The site on this target, a DNA-binding response regulator from Chloroflexota (the sequence may be one domain of it), mixes acidic and basic side chains with histidines and a few hydrophobic residues along its strands, loops and helices. A nanobody has to match those alternating charges and repay the cost of stripping water from polar groups. All structures and outcomes here are computed predictions, untested by experiment.

Target: MTKHILLYGDSIFLTGLAAQLQARDDIDVRHRAPHDGPLHLDDLDAVVVDFNDAPAADVLALLRARPSLKIVGVNAAGGAVTVLSGRVYLAHSLADVVGCLE

Starting nanobody: EVQLVESGGGQVETGGSLRLSCQASGSTFSIYDMAWFRQRPGKEREFVATIGTKGRWITYGSSVKGRFTISRDNAKSTVYLQMNSLKPEDTAVYYCYAFYGSDKSWGQGTQVTVSS

Predicted structure:
Amino acid sequence: MTKHILLYGDSIFLTGLAAQLQARDDIDVRHRAPHDGPLHLDDLDAVVVDFNDAPAADVLALLRARPSLKIVGVNAAGGAVTVLSGRVYLAHSLADVVGCLE
Amino acid sequence: EVQLVESGGGQVETGGSLRLSCQASGSTFSIYDMAWFRQRPGKEREFVATIGTKGRWITYGSSVKGRFTISRDNAKSTVYLQMNSLKPEDTAVYYCYAFYGSDKSWGQGTQVTVSS
Repeated sequence: MTKHILLYGDSIFLTGLAAQLQARDDIDVRHRAPHDGPLHLDDLDAVVVDFNDAPAADVLALLRARPSLKIVGVNAAGGAVTVLSGRVYLAHSLADVVGCLE
Repeated sequence: EVQLVESGGGQVETGGSLRLSCQASGSTFSIYDMAWFRQRPGKEREFVATIGTKGRWITYGSSVKGRFTISRDNAKSTVYLQMNSLKPEDTAVYYCYAFYGSDKSWGQGTQVTVSS
């Protein structure tokens, strides 16, 4: 099973990661810089961003466009990754929203 | 820096077909995602199709899906656009585009004219 991975940003870390992931037979990579035109998010398994480089507004835009999309934030300087993966709940009233705060 | 040269443009009747080619040189072709864009008269460039480095992850613009087919041959450093069921609104300069992160390159373009 092939995973479709978008690398979003133009940091040197992402360029190196793209090369490593492209060498794998089980991964397809798209590497896009900000402002490269439309992102095609319908057929993605995950997005990788460099947290030292990616604007917070861009990460929020990705979540708003695909709330359940897995976003992997790498912090190359700190040797850490952060995984964001949202759940979507239907809310018909303010009470439903308050219920999500539990 | 990758150099891109498009060919295969020309004049064709409505309902006809053309095959565009884009030859790459000057860099390792297999690391680039490839795309086709077009610029219709009086319009901005618009996305047509993109194909991943391995030739299997493909996305089409909505106006061409089902009629155009993008493909690539890494051994020949070439990307193709097969255009079928052509319409007058497909008349445009078609551009090959290669990209790998911030490393980006455009071809010079090739004219496609679809006559009534």

Numbering is sequential along each chain and follows no antibody scheme. The starting design meets the target largely through CDR2, with further contacts from CDR1, CDR3 and the framework. Every swap is in the binder, and each variant is built on and compared with the incumbent, the best design so far.

## Variant 1: R56L and T59G

In CDR2, R56 forms a salt bridge with target D28 and hydrogen-bonds to the backbone of D25, while T59 hydrogen-bonds to target R30 and rests against H40. With leucine and glycine in their places, the variant scores far below the incumbent and has no reliable pose. Neither new residue can make those side-chain bonds, a likely cause, though the two effects cannot be separated.

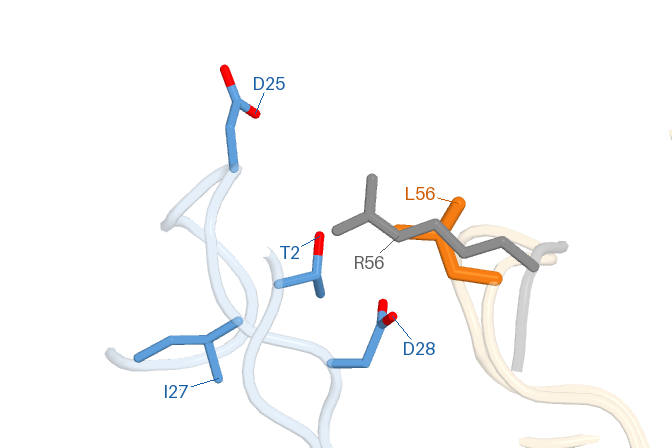
R56L overlaid on the earlier pose near target D25 and D28, with the old side chain gray, the new one orange and target residues blue. Here and below, any dashes link polar atoms that lie close in one sampled model; the discussion ignores those that don't recur across predictions.

## Variant 2: D33T

The CDR1 residue D33 pairs with target R32 in a salt bridge. Threonine here is expected to reduce affinity sharply, and the complex is no longer modelled with confidence. This single swap removes a negative charge beside target R30 and R32, which suggests that the position needs an acid.

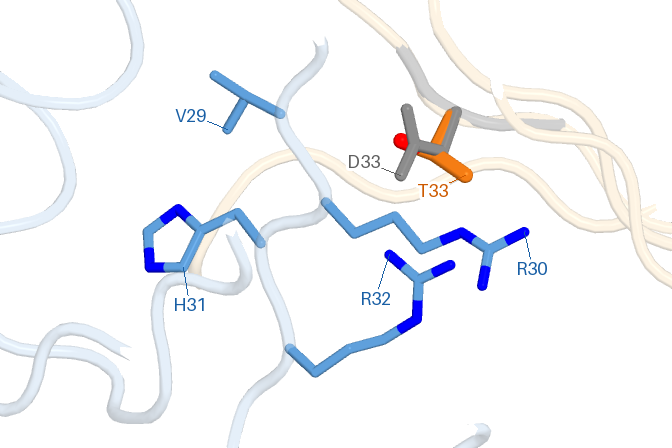
D33T overlaid on the earlier pose, with target R30 and R32.

## Variant 3: I58M and Y97F

I58 in CDR2 only grazes target R30, and Y97 in CDR3 only grazes D36. Predicted affinity is nevertheless much lower, with no dependable binding mode. Such faint contacts do not explain the drop; the lost tyrosine hydroxyl or a change in CDR2 shape could be responsible.

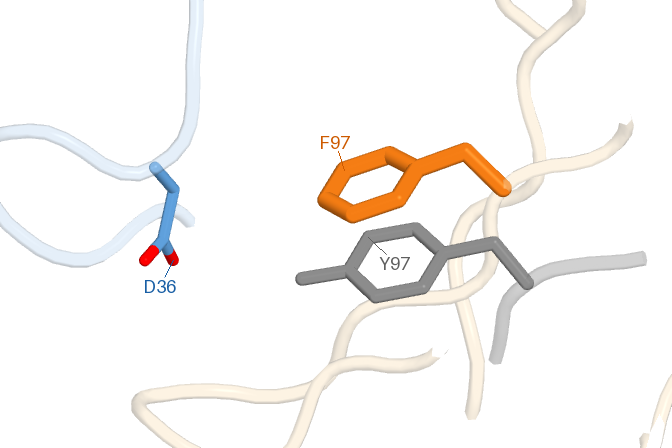
Y97F beside target D36.

## Variant 4: D33E and Y100R

D33, the partner of target R32, becomes a longer acid. In CDR3, Y100, which brushes target T15, A18, A19 and Q22, becomes arginine. The pair scores above the incumbent and replaces it.

E33 forms salt bridges with both R30 and R32 and lies against R30, while R100 only skims T15 and H31. Elsewhere, binder G101 gains a backbone-to-backbone hydrogen bond with target H31, and binder K54 settles against Q22. Glutamate's extra reach is a plausible explanation, but neither swap is tested alone.

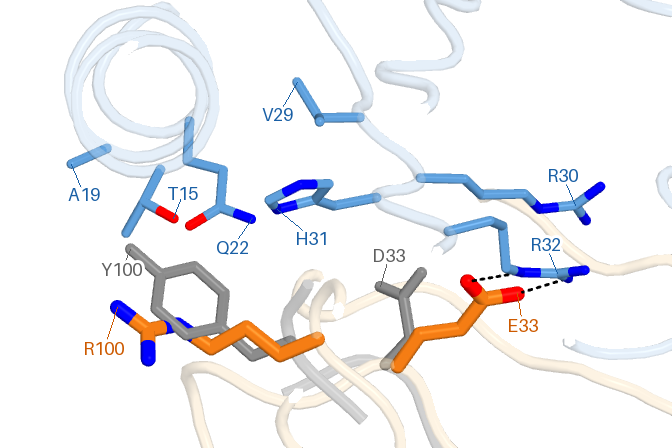
D33E and Y100R, with target T15, Q22, R30, H31 and R32.

## Variant 5: R56Y and W57L

Next to R56, which holds target D25 and D28, W57 hydrogen-bonds to target H4 and D43 and nestles among H4, I5, D28, V29, R30 and L44. The double swap is expected to give a far weaker binder, and its placement is uncertain. Leucine lacks the broad ring and hydrogen-bond donor of tryptophan, and tyrosine lacks arginine's charge, so either could be costly.

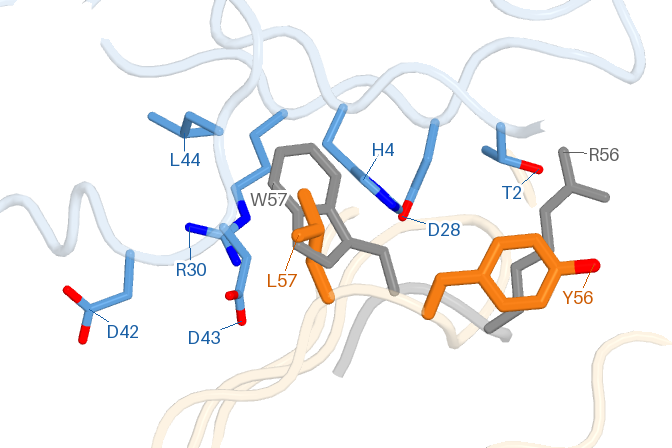
W57L and R56Y, with target H4, D28, R30, D43 and L44.

## Variant 6: T59V and R100W

T59 bonds to target R30 and leans on H40, whereas R100 has only glancing contact with T15 and H31. This variant is inferior by the score. V59 keeps the H40 contact but has no hydroxyl for R30. W100 spreads over target A18, Q22, V29 and H31, and binder K104 moves against D36, while W57 loses its contact with V29. The added packing may not repay the lost hydrogen bond, or the new tryptophan may itself disturb the fit.

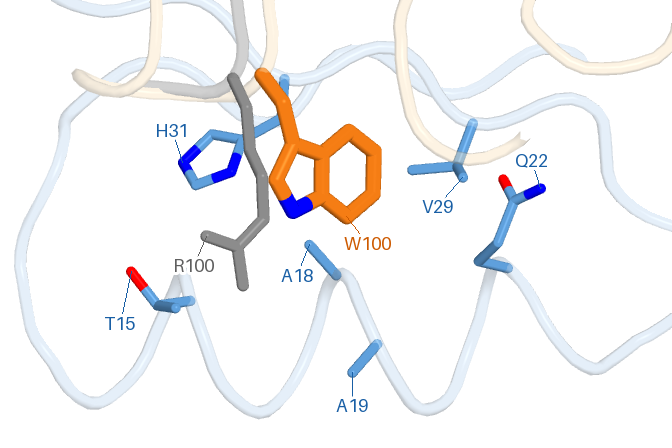
R100W, with target A18, Q22, V29 and H31.

## Variant 7: T53R and K54L

In CDR2, both T53 and K54 lie against target Q22, and K54 also hydrogen-bonds to the backbone of Q22, R24 and I27. Predicted affinity falls steeply, and no convincing pose emerges. A lysine amine suits a cluster of backbone carbonyls, which leucine cannot satisfy, although the arginine may contribute to the loss too.

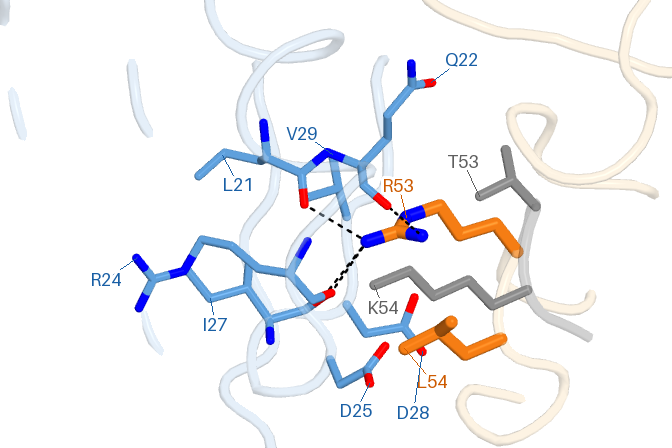
K54L and T53R, with target Q22, R24 and I27.

## Variant 8: T53R

T53, the neighbour of target Q22, now changes alone. The variant scores below the incumbent, though less severely than with K54L included. R53 keeps the Q22 contact and adds a hydrogen bond to it, and binder R56, W57 and S102 gain bonds to target I27, R30 and D10, respectively. These gains leave the decline unexplained. The comparison with variant 7 does suggest that losing K54 causes the further damage there.

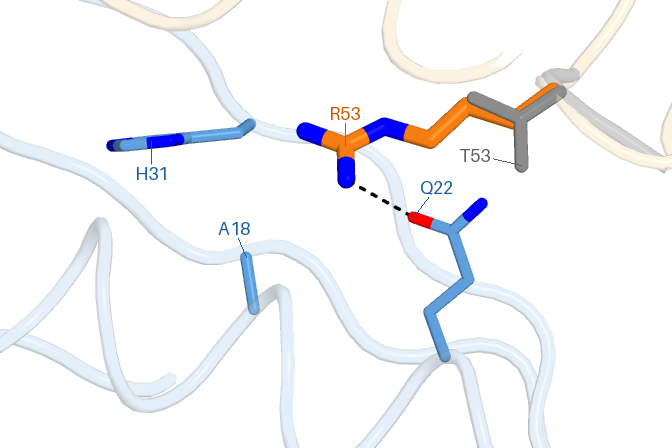
T53R, with target A18, Q22 and H31.

## Variant 9: S102F

S102 in CDR3 sits against target D10 and shares a backbone hydrogen bond with it. Phenylalanine is expected to reduce affinity greatly. F102 still touches D10, but the hydrogen bond is gone. A bulky nonpolar ring is probably a poor neighbour for a carboxylate and may displace the loop.

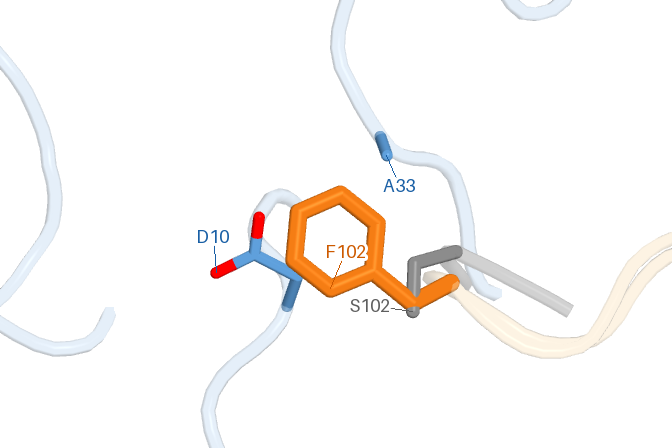
S102F, with target D10 and A33.

## Variant 10: I58T and G101E

I58 has only marginal contact with target R30, while G101 makes the main-chain bond to target H31. The result is far inferior by the score, with no trustworthy pose. Glycine may permit a close backbone approach that glutamate obstructs, but an effect of I58T cannot be excluded.

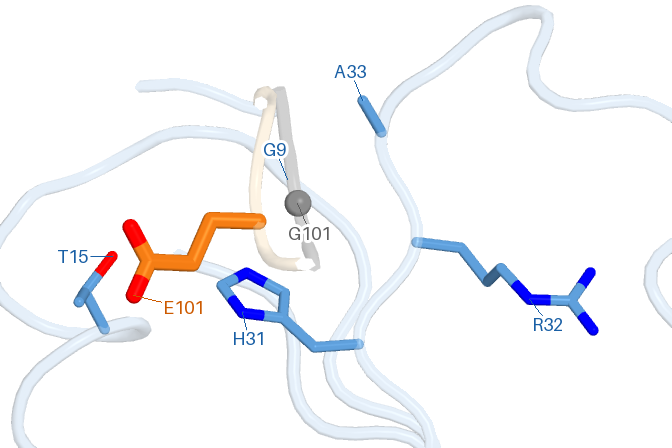
G101E overlaid on the earlier pose, with target T15, H31 and R32.

## Variant 11: Y97A and F99Y

In the incumbent's CDR3, Y97 hydrogen-bonds to target D36 and F99 lies against target R32. The variant scores about level with the incumbent, which stays.

A97 makes no lasting contact, while Y99 touches both R32 and D36. CDR2 also shifts: T53 gains backbone bonds with target D28 and V29, R56 loses its salt bridge to D28, and W57 loses its bond to H4. Gains and losses may be cancelling.

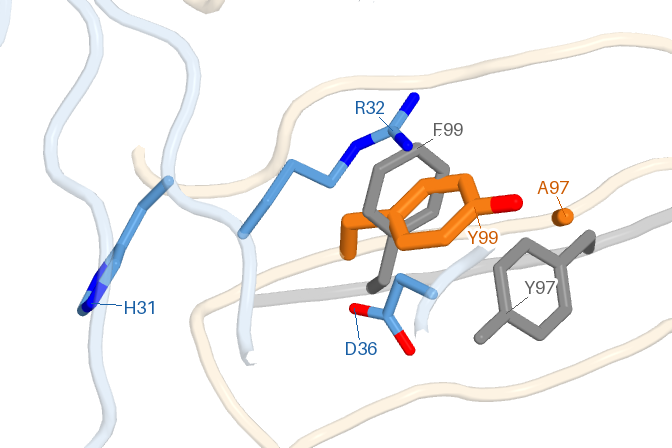
F99Y and Y97A, with target H31, R32 and D36.

## Variant 12: E33D and R56P

E33, which bridges target R30 and R32, reverts to aspartate, and proline replaces R56 beside target D25 and D28. This is expected to be a much weaker binder, and its pose is unresolved. Since the starting design accommodates D33, proline is the likelier cause: it removes the charge and constrains the CDR2 backbone.

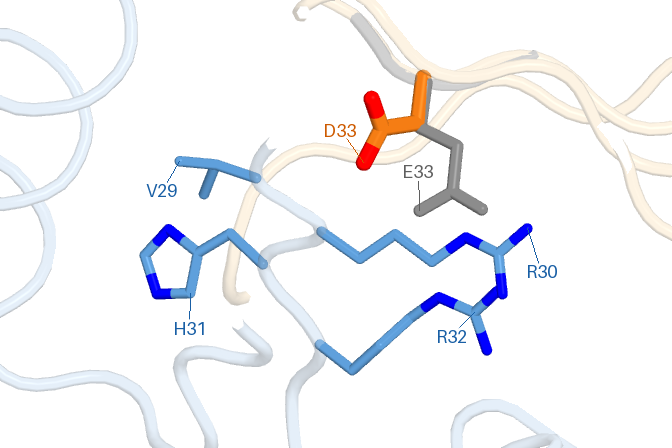
E33D overlaid on the earlier pose, with target R30 and R32.

## Variant 13: K104R

K104 in CDR3 forms a salt bridge with target D36. Predicted affinity is essentially unchanged with arginine, and the incumbent keeps its lysine. R104 preserves the bridge and adds some packing against D36, so either positive side chain appears to serve.

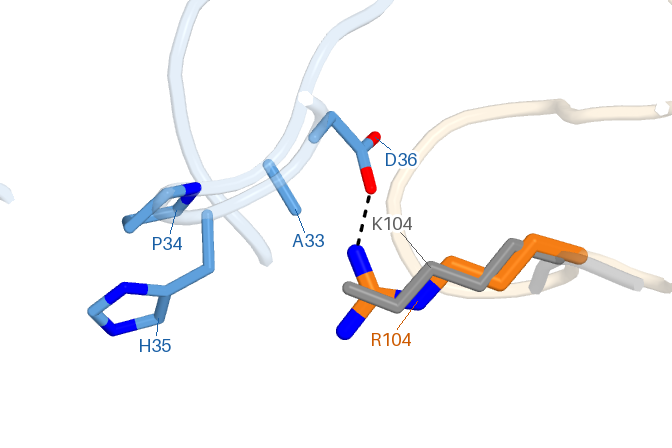
K104R, with target H35 and D36.

## Variant 14: I58R and T59L

I58 lies just within reach of target R30, while T59 bonds to R30 and touches H40. The variant scores far below the incumbent and cannot be placed with confidence. Leucine removes the hydroxyl, and arginine brings a positive charge near R30; either could account for the result.

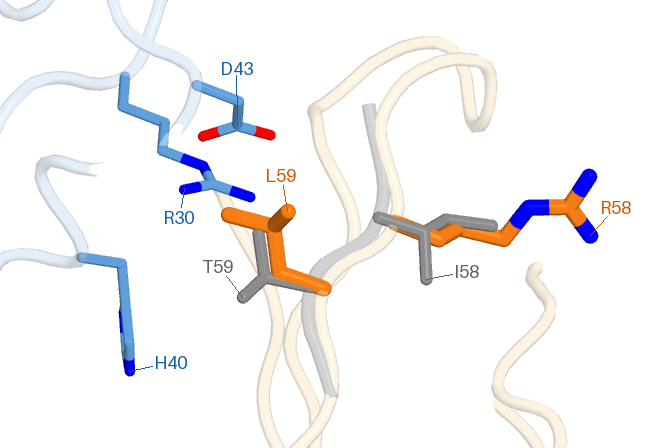
T59L and I58R overlaid on the earlier pose, with target R30, H40 and D43.

## Variant 15: E33T and R56S

E33 pairs with target R30 and R32, and R56 with target D28 and the D25 backbone. Together the swaps are expected to reduce affinity drastically, leaving no credible pose. Both charges are lost, and threonine at 33 is already highly damaging alone in variant 2, so this reveals little about serine at 56.

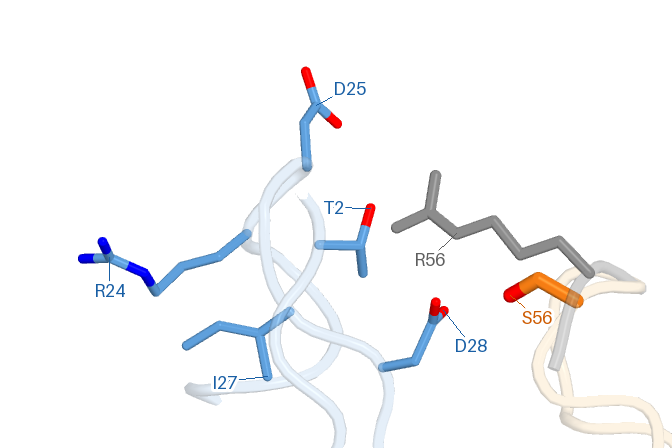
R56S overlaid on the earlier pose, with target D25, I27 and D28.

## Variant 16: E33Y

Tyrosine alone replaces the glutamate that spans target R30 and R32. Predicted affinity is far lower, and the binding mode is uncertain. Aromatic rings can stack on arginine, but here that seems no substitute for a negative charge, in keeping with the threonine result.

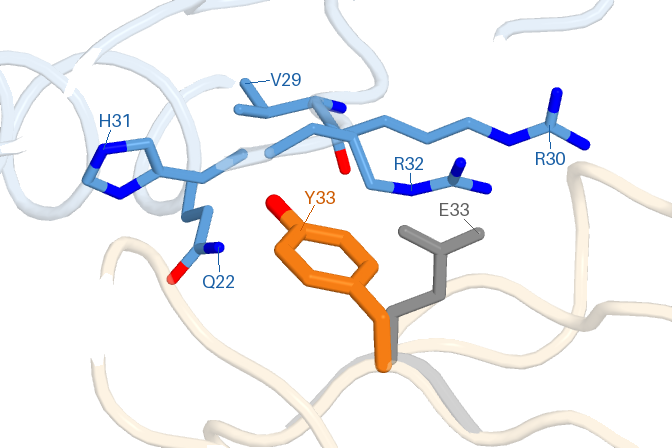
E33Y overlaid on the earlier pose, with target R30, H31 and R32.

## Variant 17: F99Y

F99, which rests on target R32, gains a hydroxyl, this time with Y97 retained. The variant is superior by the score and becomes the incumbent.

Y99 contacts both R32 and D36. Binder Y97 and K104 also close in on D36, and framework F37 meets target P38. Tyrosine probably suits this spot by keeping a ring against the arginine while offering a polar edge to the aspartate. The level result of variant 11 suggests that Y97A offsets this benefit.

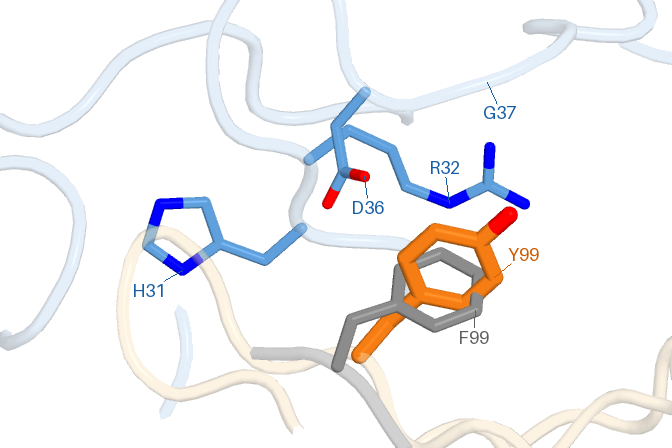
F99Y, with target R32, D36 and G37.

## Variant 18: I31S and S102V

I31 in CDR1 brushes target Q22, and in the current incumbent S102 only skims target D10 and A33. The variant is expected to be a weaker binder.

S31 remains a marginal contact, and V102 presses against D10. Binder T53 gains bonds to the target strand at D28 and V29, but R56 loses its salt bridge to D28 and F37 leaves P38. A nonpolar group beside D10 may again be unfavourable, though I31S could share responsibility.

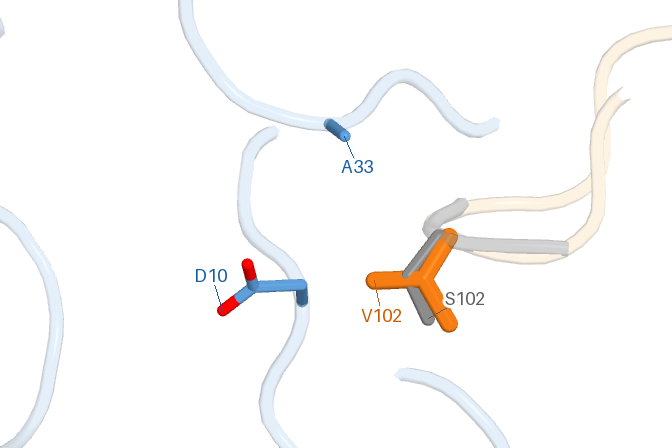
S102V, with target D10 and A33.

## What the target asks of a binder

The best design is variant 17, which carries D33E, F99Y and Y100R. It scores far above the starting design, and its interface is predicted with confidence.

Final nanobody: EVQLVESGGGQVETGGSLRLSCQASGSTFSIYEMAWFRQRPGKEREFVATIGTKGRWITYGSSVKGRFTISRDNAKSTVYLQMNSLKPEDTAVYYCYAYRGSDKSWGQGTQVTVSS

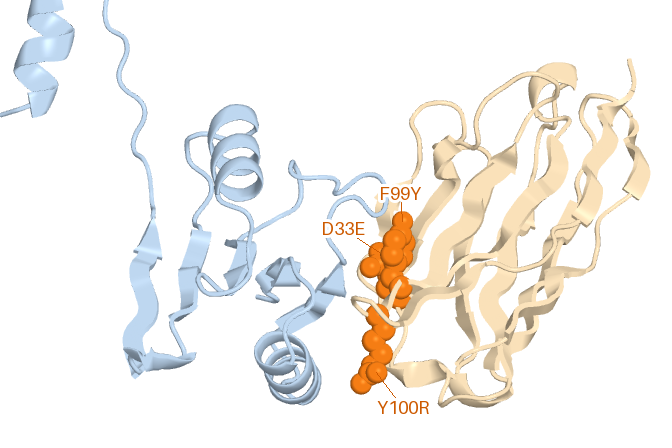
The final complex, with the target pale blue, the binder pale orange and the side chains that differ from the start as orange spheres.

The predictions favor an acid at binder position 33, with glutamate reaching both target R30 and R32. In CDR2 they favor keeping K54 for the backbone around target Q22 to I27, R56 for D28, W57 for the pocket between H4 and L44, and the hydroxyl of T59 for R30. These four are only swapped in combination with other changes, so their individual weights remain uncertain.

In CDR3, the favored arrangement surrounds target D36 with tyrosines at 97 and 99 and a lysine or arginine at 104, keeps G101 against the H31 backbone, and leaves a small polar residue at 102. R100 belongs to the best design but has little contact and no demonstrated benefit of its own. Framework F37 and F47 supply aromatic packing around target P38 and H40, though neither is varied.

The predictions argue against neutral residues at 33, arginine at 53, a bulky hydrophobe at 102, and trading the polar contacts of CDR2 for nonpolar ones. I58 also deserves caution despite its slight contact, since every variant that changes it, always alongside another swap, scores far lower. Extra contacts alone do not ensure higher predicted affinity here; both improvements keep the existing charge pairs and extend a side chain toward a neighbouring charged residue.